# Reading substitutions in an antibody against SdhE

The surface this antibody covers is made of helices and neighbouring loops, where methionines and aromatic rings lie among charged side chains. It belongs to the FAD assembly factor SdhE from Xanthomonas campestris pv. campestris. All structures and binding effects here are computed, not measured.

Target sequence: MEKEMDEDTLLKKLRWRCRRGMRELDQLFGRYLDRRWAQAPAAERAVFLQLLDCEDDKLWRWFMGYEACPDADNAALIADIRAMPA

Starting antibody Fv: VH: EVQLVQSGAEVKKPGESLKISCKGSGYTFTSYRIGWVRQMPGKGLEWMGMIHIGDSSAYYSEKFKVQVTISADKSISTAYLQWSSLKASDTAMYYCARSPTDDPTILDYWGQGTLVTVSS VL: DIVMTQTPLSLSVTPGQPASISCRSSQSLTLFLIFTFLHWYLQKPGQSPQLLIYEVSNRASGVPDRFSGSGSGTDFTLKISRVEAEDVGVYYCMQSSHPPMTFGQGTKVEIK

A model of the two together, with the target as the first chain:
């Protein structure tokens, strides 16, 4: 993302992408944007954008623990997002 | 009308293989999960595992992980539960049930059950 | 695995009287701060189980309003305000907050 791009505009676009129509995913991704995105390094932000491109059913299985995520970077971020406090 | 129709009752001997089926109709089969639930005679319900029909990915309860195989053939809207070598302790009623994609934590429609009897 | 413990295991009720079934989980069923995937099923004699209550307190389609669910954390309750003859069967709580899904032992409800 360009440093001079309006961060508010970027966040609005990201919030739109985070609305998946599954309550669990909406909660988990919204919480990440609220609490972590601003401090996340570029490499982590890139992984998060990769997660947003995955199918909802795959994401749900990974977050709920019904399937292990095969990509190590995605799996690590999923674990971090699951563990985020209120 | 949503229906899950299971294959008929089976009487088998120990050591034989078996594959029972669960055919879905009245809905888009590939958009749901199918779970399998065991009920031993006079006992309660035990969740065995489930399969995501769209990609044939199965998850097993640890208790059943090496005892059964869960699979599906989406071309005929059918899920399967399979044993390579039956034991007398496998005698039970087996239900299939579907889990909606938009509420995958419930089992909303159930098949009629398949009674499997394993005896010498 | 999460252990689900139901009490009582058997219940004999005069028609028209209330009934209450308790379900306790070995761990909290609160998931991601705000979700609780605790459900109730009824298996009438000779029938497949049917969904009765989902997510603690929501009645499934076609379920009469004499059925209600409540609870949080590890302690949950199903209530039938006035038991009718068609309510006989075995009631199961089931959790799906933590894989694998697990059922309680069942509570058999009979009319006396």

Binder residues are marked heavy or light and numbered sequentially along each chain; unmarked residues are the target's. Each mutant is built on and compared with the reference, the best design so far.

## Heavy Y59R

Problem: What happens when arginine replaces this CDR-H2 tyrosine?

Solution: Heavy Y59R is predicted to bind more weakly, and the reference stays. The tyrosine rests against Y66. The arginine cannot be placed reliably, so blaming lost ring packing is only an inference.

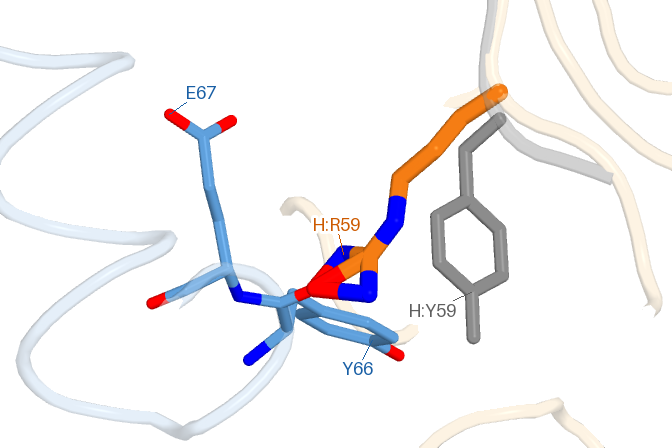
Heavy Y59R near Y66 and E67, with the old binder overlaid on the new pose: old side chain gray, new orange, target residues blue. Throughout, dashed lines are the polar contacts of just the one model drawn; the text counts only contacts that most of the models share.

## Heavy S57W

Problem: How does tryptophan fare in place of a small CDR-H2 serine?

Solution: Heavy S57W is predicted to bind more tightly and becomes the reference. Serine hydrogen-bonds to R61 and E67. Tryptophan keeps the E67 bond and lies against R61, Y66 and E67, probably burying more surface. Other contacts shift too, with heavy M50 now reaching W60.

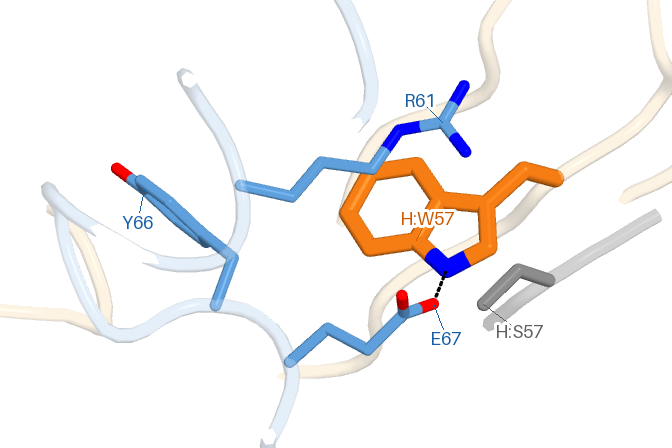
Heavy S57W beside R61, Y66 and E67.

## Heavy Y59L

Problem: What does leucine do in place of the CDR-H2 tyrosine?

Solution: Heavy Y59L is expected to hurt and is dropped. Leucine still meets Y66, but heavy M50 loses both W60 and Y66. A branched side chain may support this cluster less well than a flat ring.

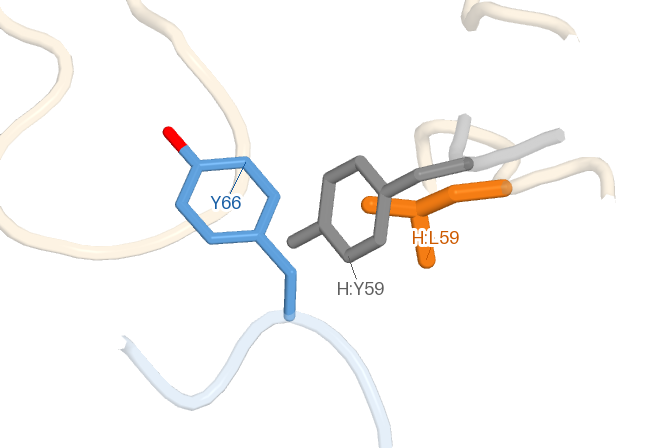
Heavy Y59L beside Y66.

## Heavy Y59M

Problem: How does flexible methionine compare at the same position?

Solution: Weaker binding is predicted for heavy Y59M, so tyrosine stays. Contact with Y66 survives, while heavy M50 loses W60. Together, the three replacements suggest that Y66 prefers an aromatic partner here.

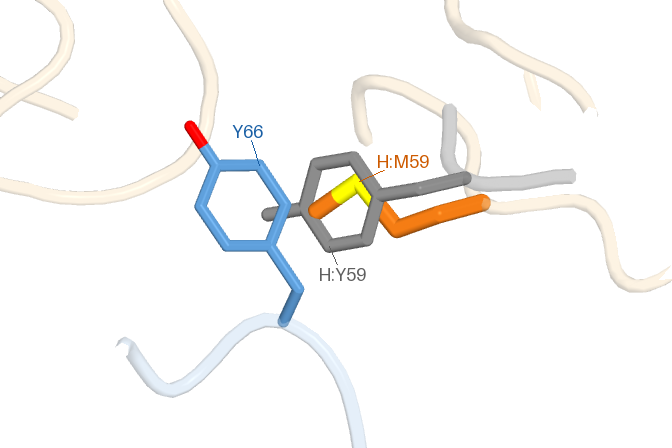
Heavy Y59M beside Y66.

## Heavy H52Y

Problem: What follows from exchanging one ring for another in CDR-H2?

Solution: Heavy H52Y is expected to help slightly and is carried forward. Histidine and tyrosine both sit against D57, so the contacts do not explain the small gain.

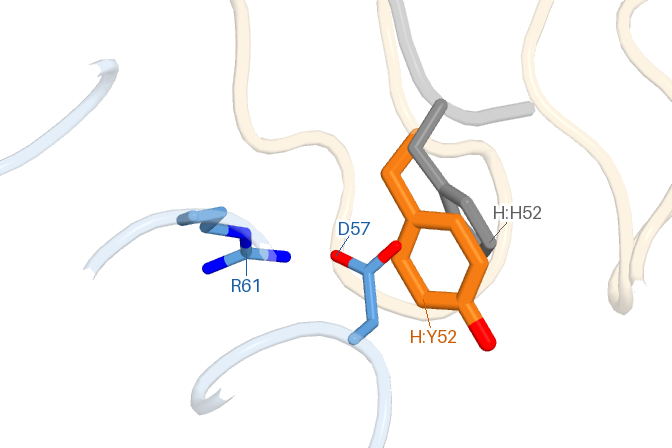
Heavy H52Y with D57 and R61.

## Light M101I

Problem: What is the effect of a branched side chain at this CDR-L3 position?

Solution: Light M101I leaves predicted binding about the same and is not kept. Methionine and isoleucine each only graze Y66, which may leave little to gain or lose between two nonpolar residues.

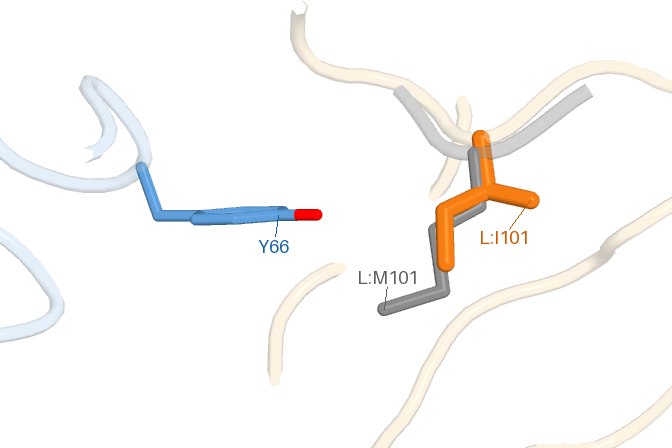
Light M101I near Y66.

## Heavy T101A

Problem: What happens when this CDR-H3 threonine shrinks to alanine?

Solution: Heavy T101A is predicted to bind about as tightly as the reference, which stays. Either residue just brushes M22, and removing the hydroxyl and methyl together has no evident net effect.

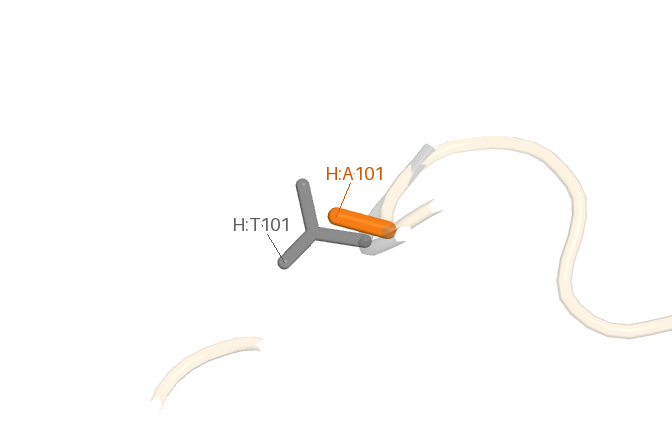
Heavy T101A, with no target residue near enough to draw.

## Heavy W57S

Problem: With heavy Y52 in place, how does a return to serine fare?

Solution: Heavy W57S is expected to hurt, and tryptophan remains. Serine hydrogen-bonds to R61 and E67 but gives up the packing across R61, Y66 and E67. The recovered bond apparently cannot make up for the broad ring.

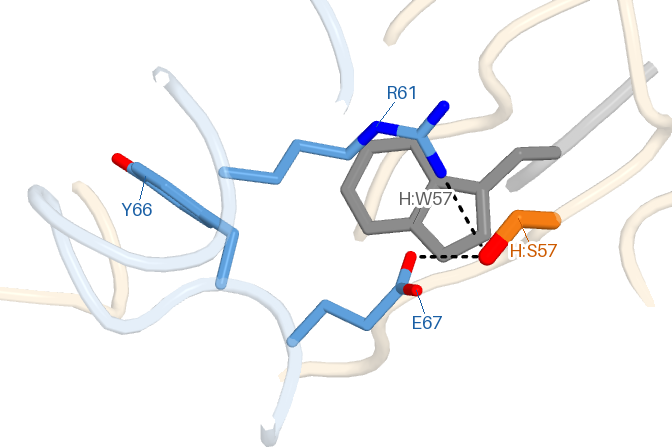
Heavy W57S beside R61, Y66 and E67.

## Heavy R33Y/light T30L/light L31K

Problem: What do one CDR-H1 and two CDR-L1 substitutions do together?

Solution: Heavy R33Y/light T30L/light L31K is predicted to bind slightly more tightly, and all three enter the reference. Heavy position 33 trades a salt bridge with D57 for a hydrogen bond to R61 while staying against W60. Light position 30 has no stable target contact before or after.

Light K31 keeps leucine's packing against M64 and adds a hydrogen bond to its backbone, though it brings a positive charge near R82. Lysine can do both jobs because its amine ends a long hydrocarbon chain. No single substitution can be given the credit.

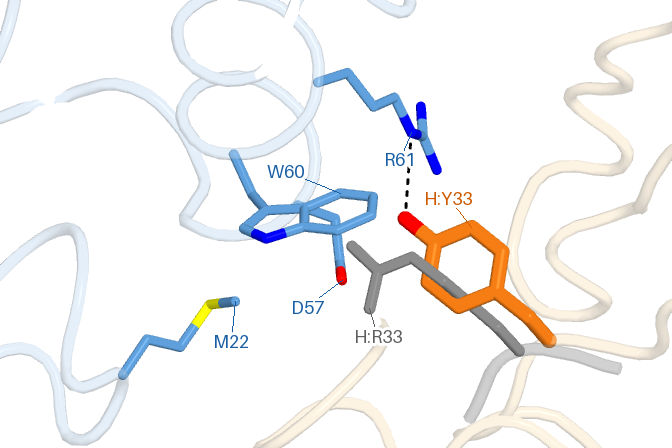
Heavy R33Y with M22, D57, W60 and R61.

## Heavy T101S

Problem: What if the CDR-H3 threonine loses only its methyl group?

Solution: Tighter binding is predicted for heavy T101S, the new reference. Both residues only skim M22 and D57, so the contacts offer no clear cause. Since alanine is neutral in an earlier background, a smaller side chain that retains the hydroxyl may suit the loop.

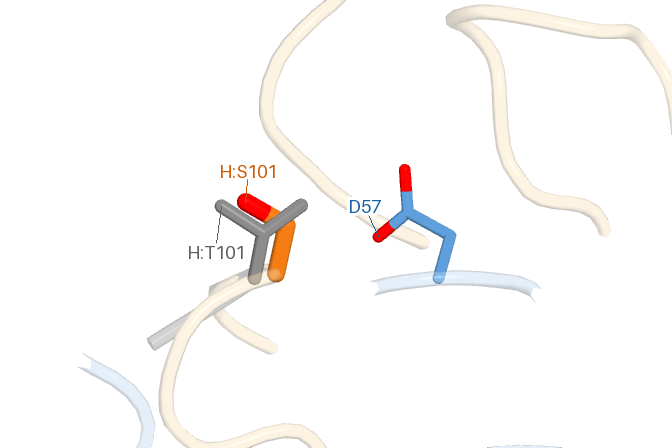
Heavy T101S near D57.

## Light M101R

Problem: How does a positive charge fare in place of the CDR-L3 methionine?

Solution: Light M101R is predicted to bind more weakly and is set aside. Arginine hydrogen-bonds to Y66, which methionine hardly reaches, but heavy D103 loses a salt bridge with R23. Housing a charge here may cost more than the new bond returns.

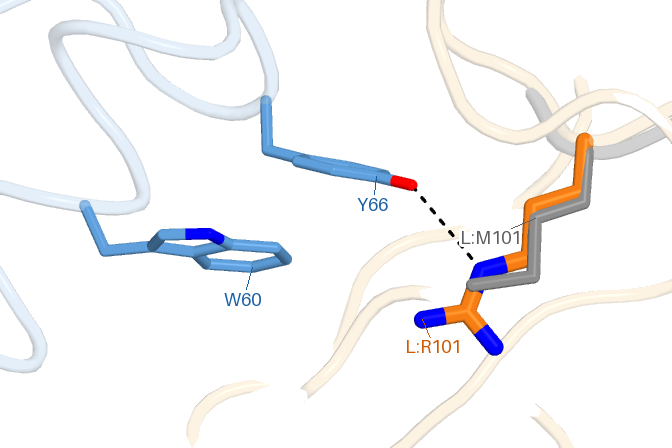
Light M101R with W60 and Y66.

## Light P99S

Problem: What happens when serine replaces this CDR-L3 proline?

Solution: Light P99S is expected to hurt greatly, so proline stays. Proline fits against M64, G65 and Y66. Serine keeps Y66 and bonds to the G65 backbone, but loses M64, and hydrogen bonds from light K31 and light F32 also disappear. The rigid ring plausibly supplies both packing and loop shape.

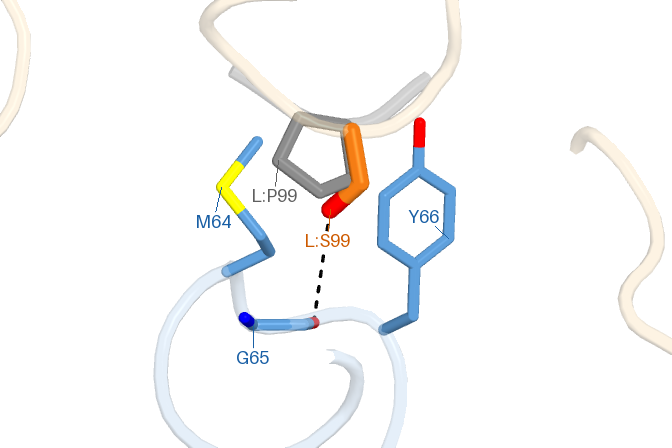
Light P99S beside M64, G65 and Y66.

## Heavy M50L

Problem: How does leucine compare with the similarly sized methionine in CDR-H2?

Solution: Heavy M50L is predicted to bind far more weakly and is discarded. Methionine touches both W60 and Y66, whereas leucine holds no lasting target contact. Heavy Y33 also loses its bond to R61, and light K31 lets go of M64. The reach of an unbranched chain seems important here.

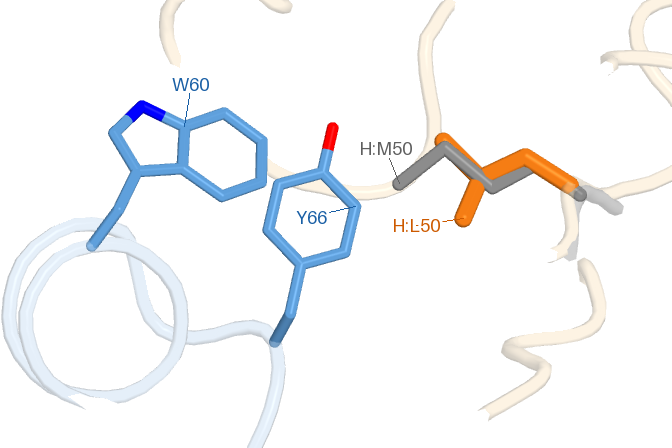
Heavy M50L with W60 and Y66.

## Light L33G

Problem: What comes of removing this CDR-L1 side chain entirely?

Solution: Light L33G is expected to help and joins the reference. Leucine leans on R31 and A86, while glycine scarcely meets A86. Reduced contact does not explain the gain; perhaps glycine lets the loop adopt a less strained shape.

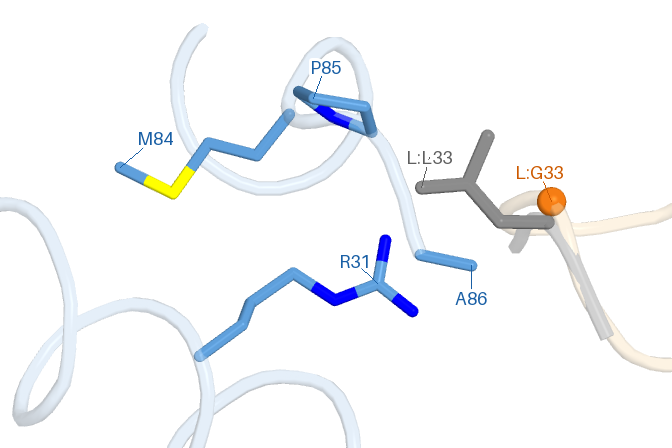
Light L33G with R31, M84, P85 and A86.

## Heavy W57S in the light G33 background

Problem: How does serine at this CDR-H2 position fare in the updated reference?

Solution: Heavy W57S is again predicted to bind more weakly, so tryptophan is retained. Serine keeps only the E67 hydrogen bond, and heavy M50 once more loses W60. New packing by heavy Y33 against W60 and R61 apparently does not compensate.

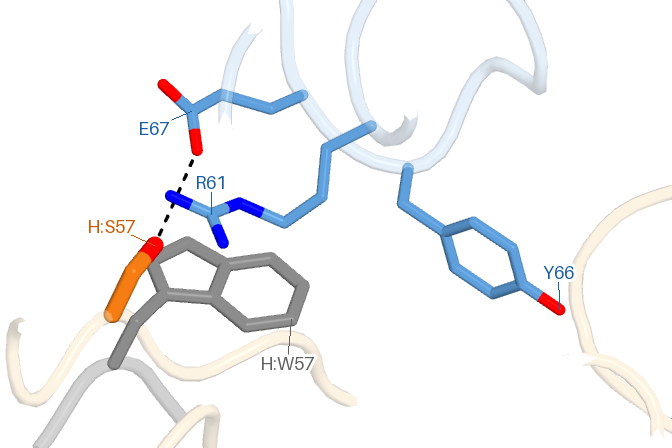
Heavy W57S with R61, Y66 and E67.

## Light S96A

Problem: What does removing this CDR-L3 hydroxyl do?

Solution: Predicted binding is essentially unchanged by light S96A, and the reference stands. Serine grazes M64, and alanine grazes M64 and Y66, suggesting that the hydroxyl contributes little.

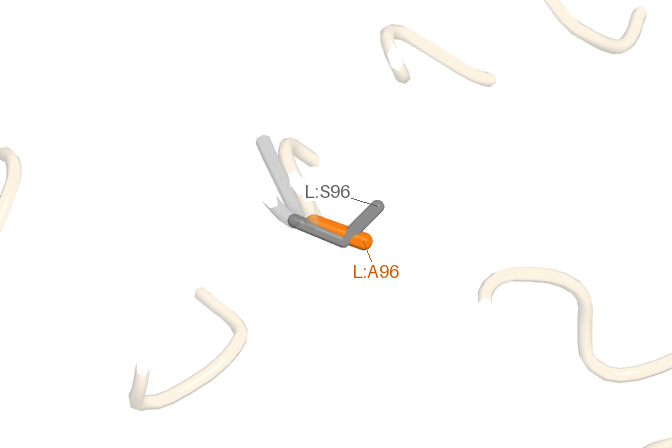
Light S96A, with no target residue close enough to show.

## Light I34V

Problem: What happens when this CDR-L1 isoleucine is shortened by one carbon?

Solution: Light I34V is expected to make little difference and is not adopted. Valine keeps the contact with Q27 and loses the one with A86, which therefore looks dispensable.

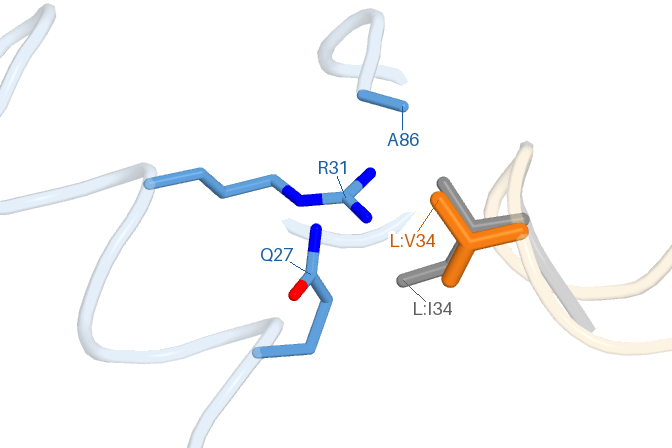
Light I34V with Q27, R31 and A86.

## Heavy D103K

Problem: What is the effect of reversing this CDR-H3 charge?

Solution: Heavy D103K is predicted to bind more tightly and becomes the reference. Aspartate sits near the similarly negative E24, while lysine makes no persistent target contact. Relief of repulsion is a likely reason, even though aspartate pairs with R23 in some earlier references.

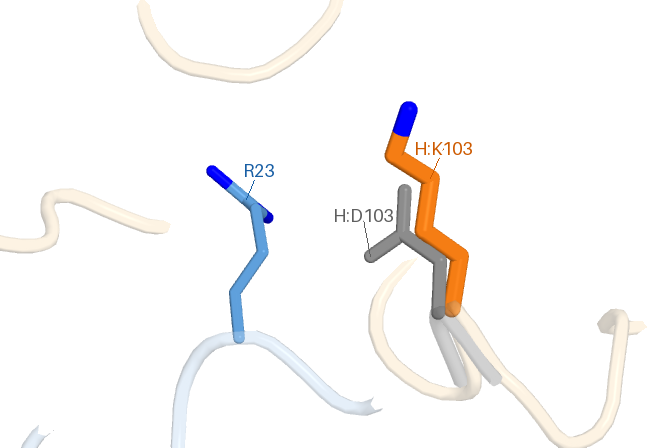
Heavy D103K near R23.

## The resulting design

The best design carries heavy R33Y/H52Y/S57W/T101S/D103K and light T30L/L31K/L33G. It is predicted to bind far more tightly than the start, and its interface is modelled with confidence.

Final sequence: VH: EVQLVQSGAEVKKPGESLKISCKGSGYTFTSYYIGWVRQMPGKGLEWMGMIYIGDSWAYYSEKFKVQVTISADKSISTAYLQWSSLKASDTAMYYCARSPSDKPTILDYWGQGTLVTVSS VL: DIVMTQTPLSLSVTPGQPASISCRSSQSLLKFGIFTFLHWYLQKPGQSPQLLIYEVSNRASGVPDRFSGSGSGTDFTLKISRVEAEDVGVYYCMQSSHPPMTFGQGTKVEIK

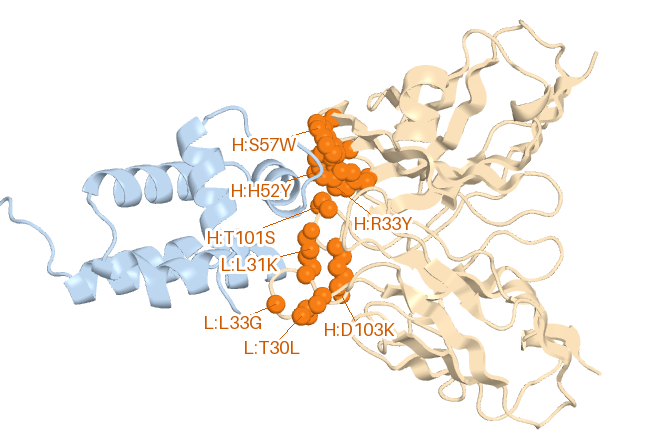
The whole final complex, with the target pale blue, the binder pale orange and side chains that differ from the start as orange spheres.

## What SdhE wants from a binder

The predictions favor close packing over the stretch from W60 to E67. That means unbranched methionine at heavy 50, broad tryptophan at heavy 57, tyrosine at heavy 59 and proline at light 99. Around them, heavy Y52 covers D57, while heavy Y33 and heavy D55 give R61 polar partners.

In the model, light F32, F35 and F37 cover the patch around E24, Q27 and M64, heavy P104 meets M22 and W60, and light E55 pairs with R23. No mutant tests these positions. At the margins, the predictions favor serine at heavy 101, glycine at light 33 and lysine over aspartate at heavy 103.

They disfavor leucine at heavy 50 and serine at light 99 most strongly, followed by loss of the rings at heavy 57 and 59 or arginine at light 101. Around Y66, trading fitted packing for an extra hydrogen bond is expected to hurt.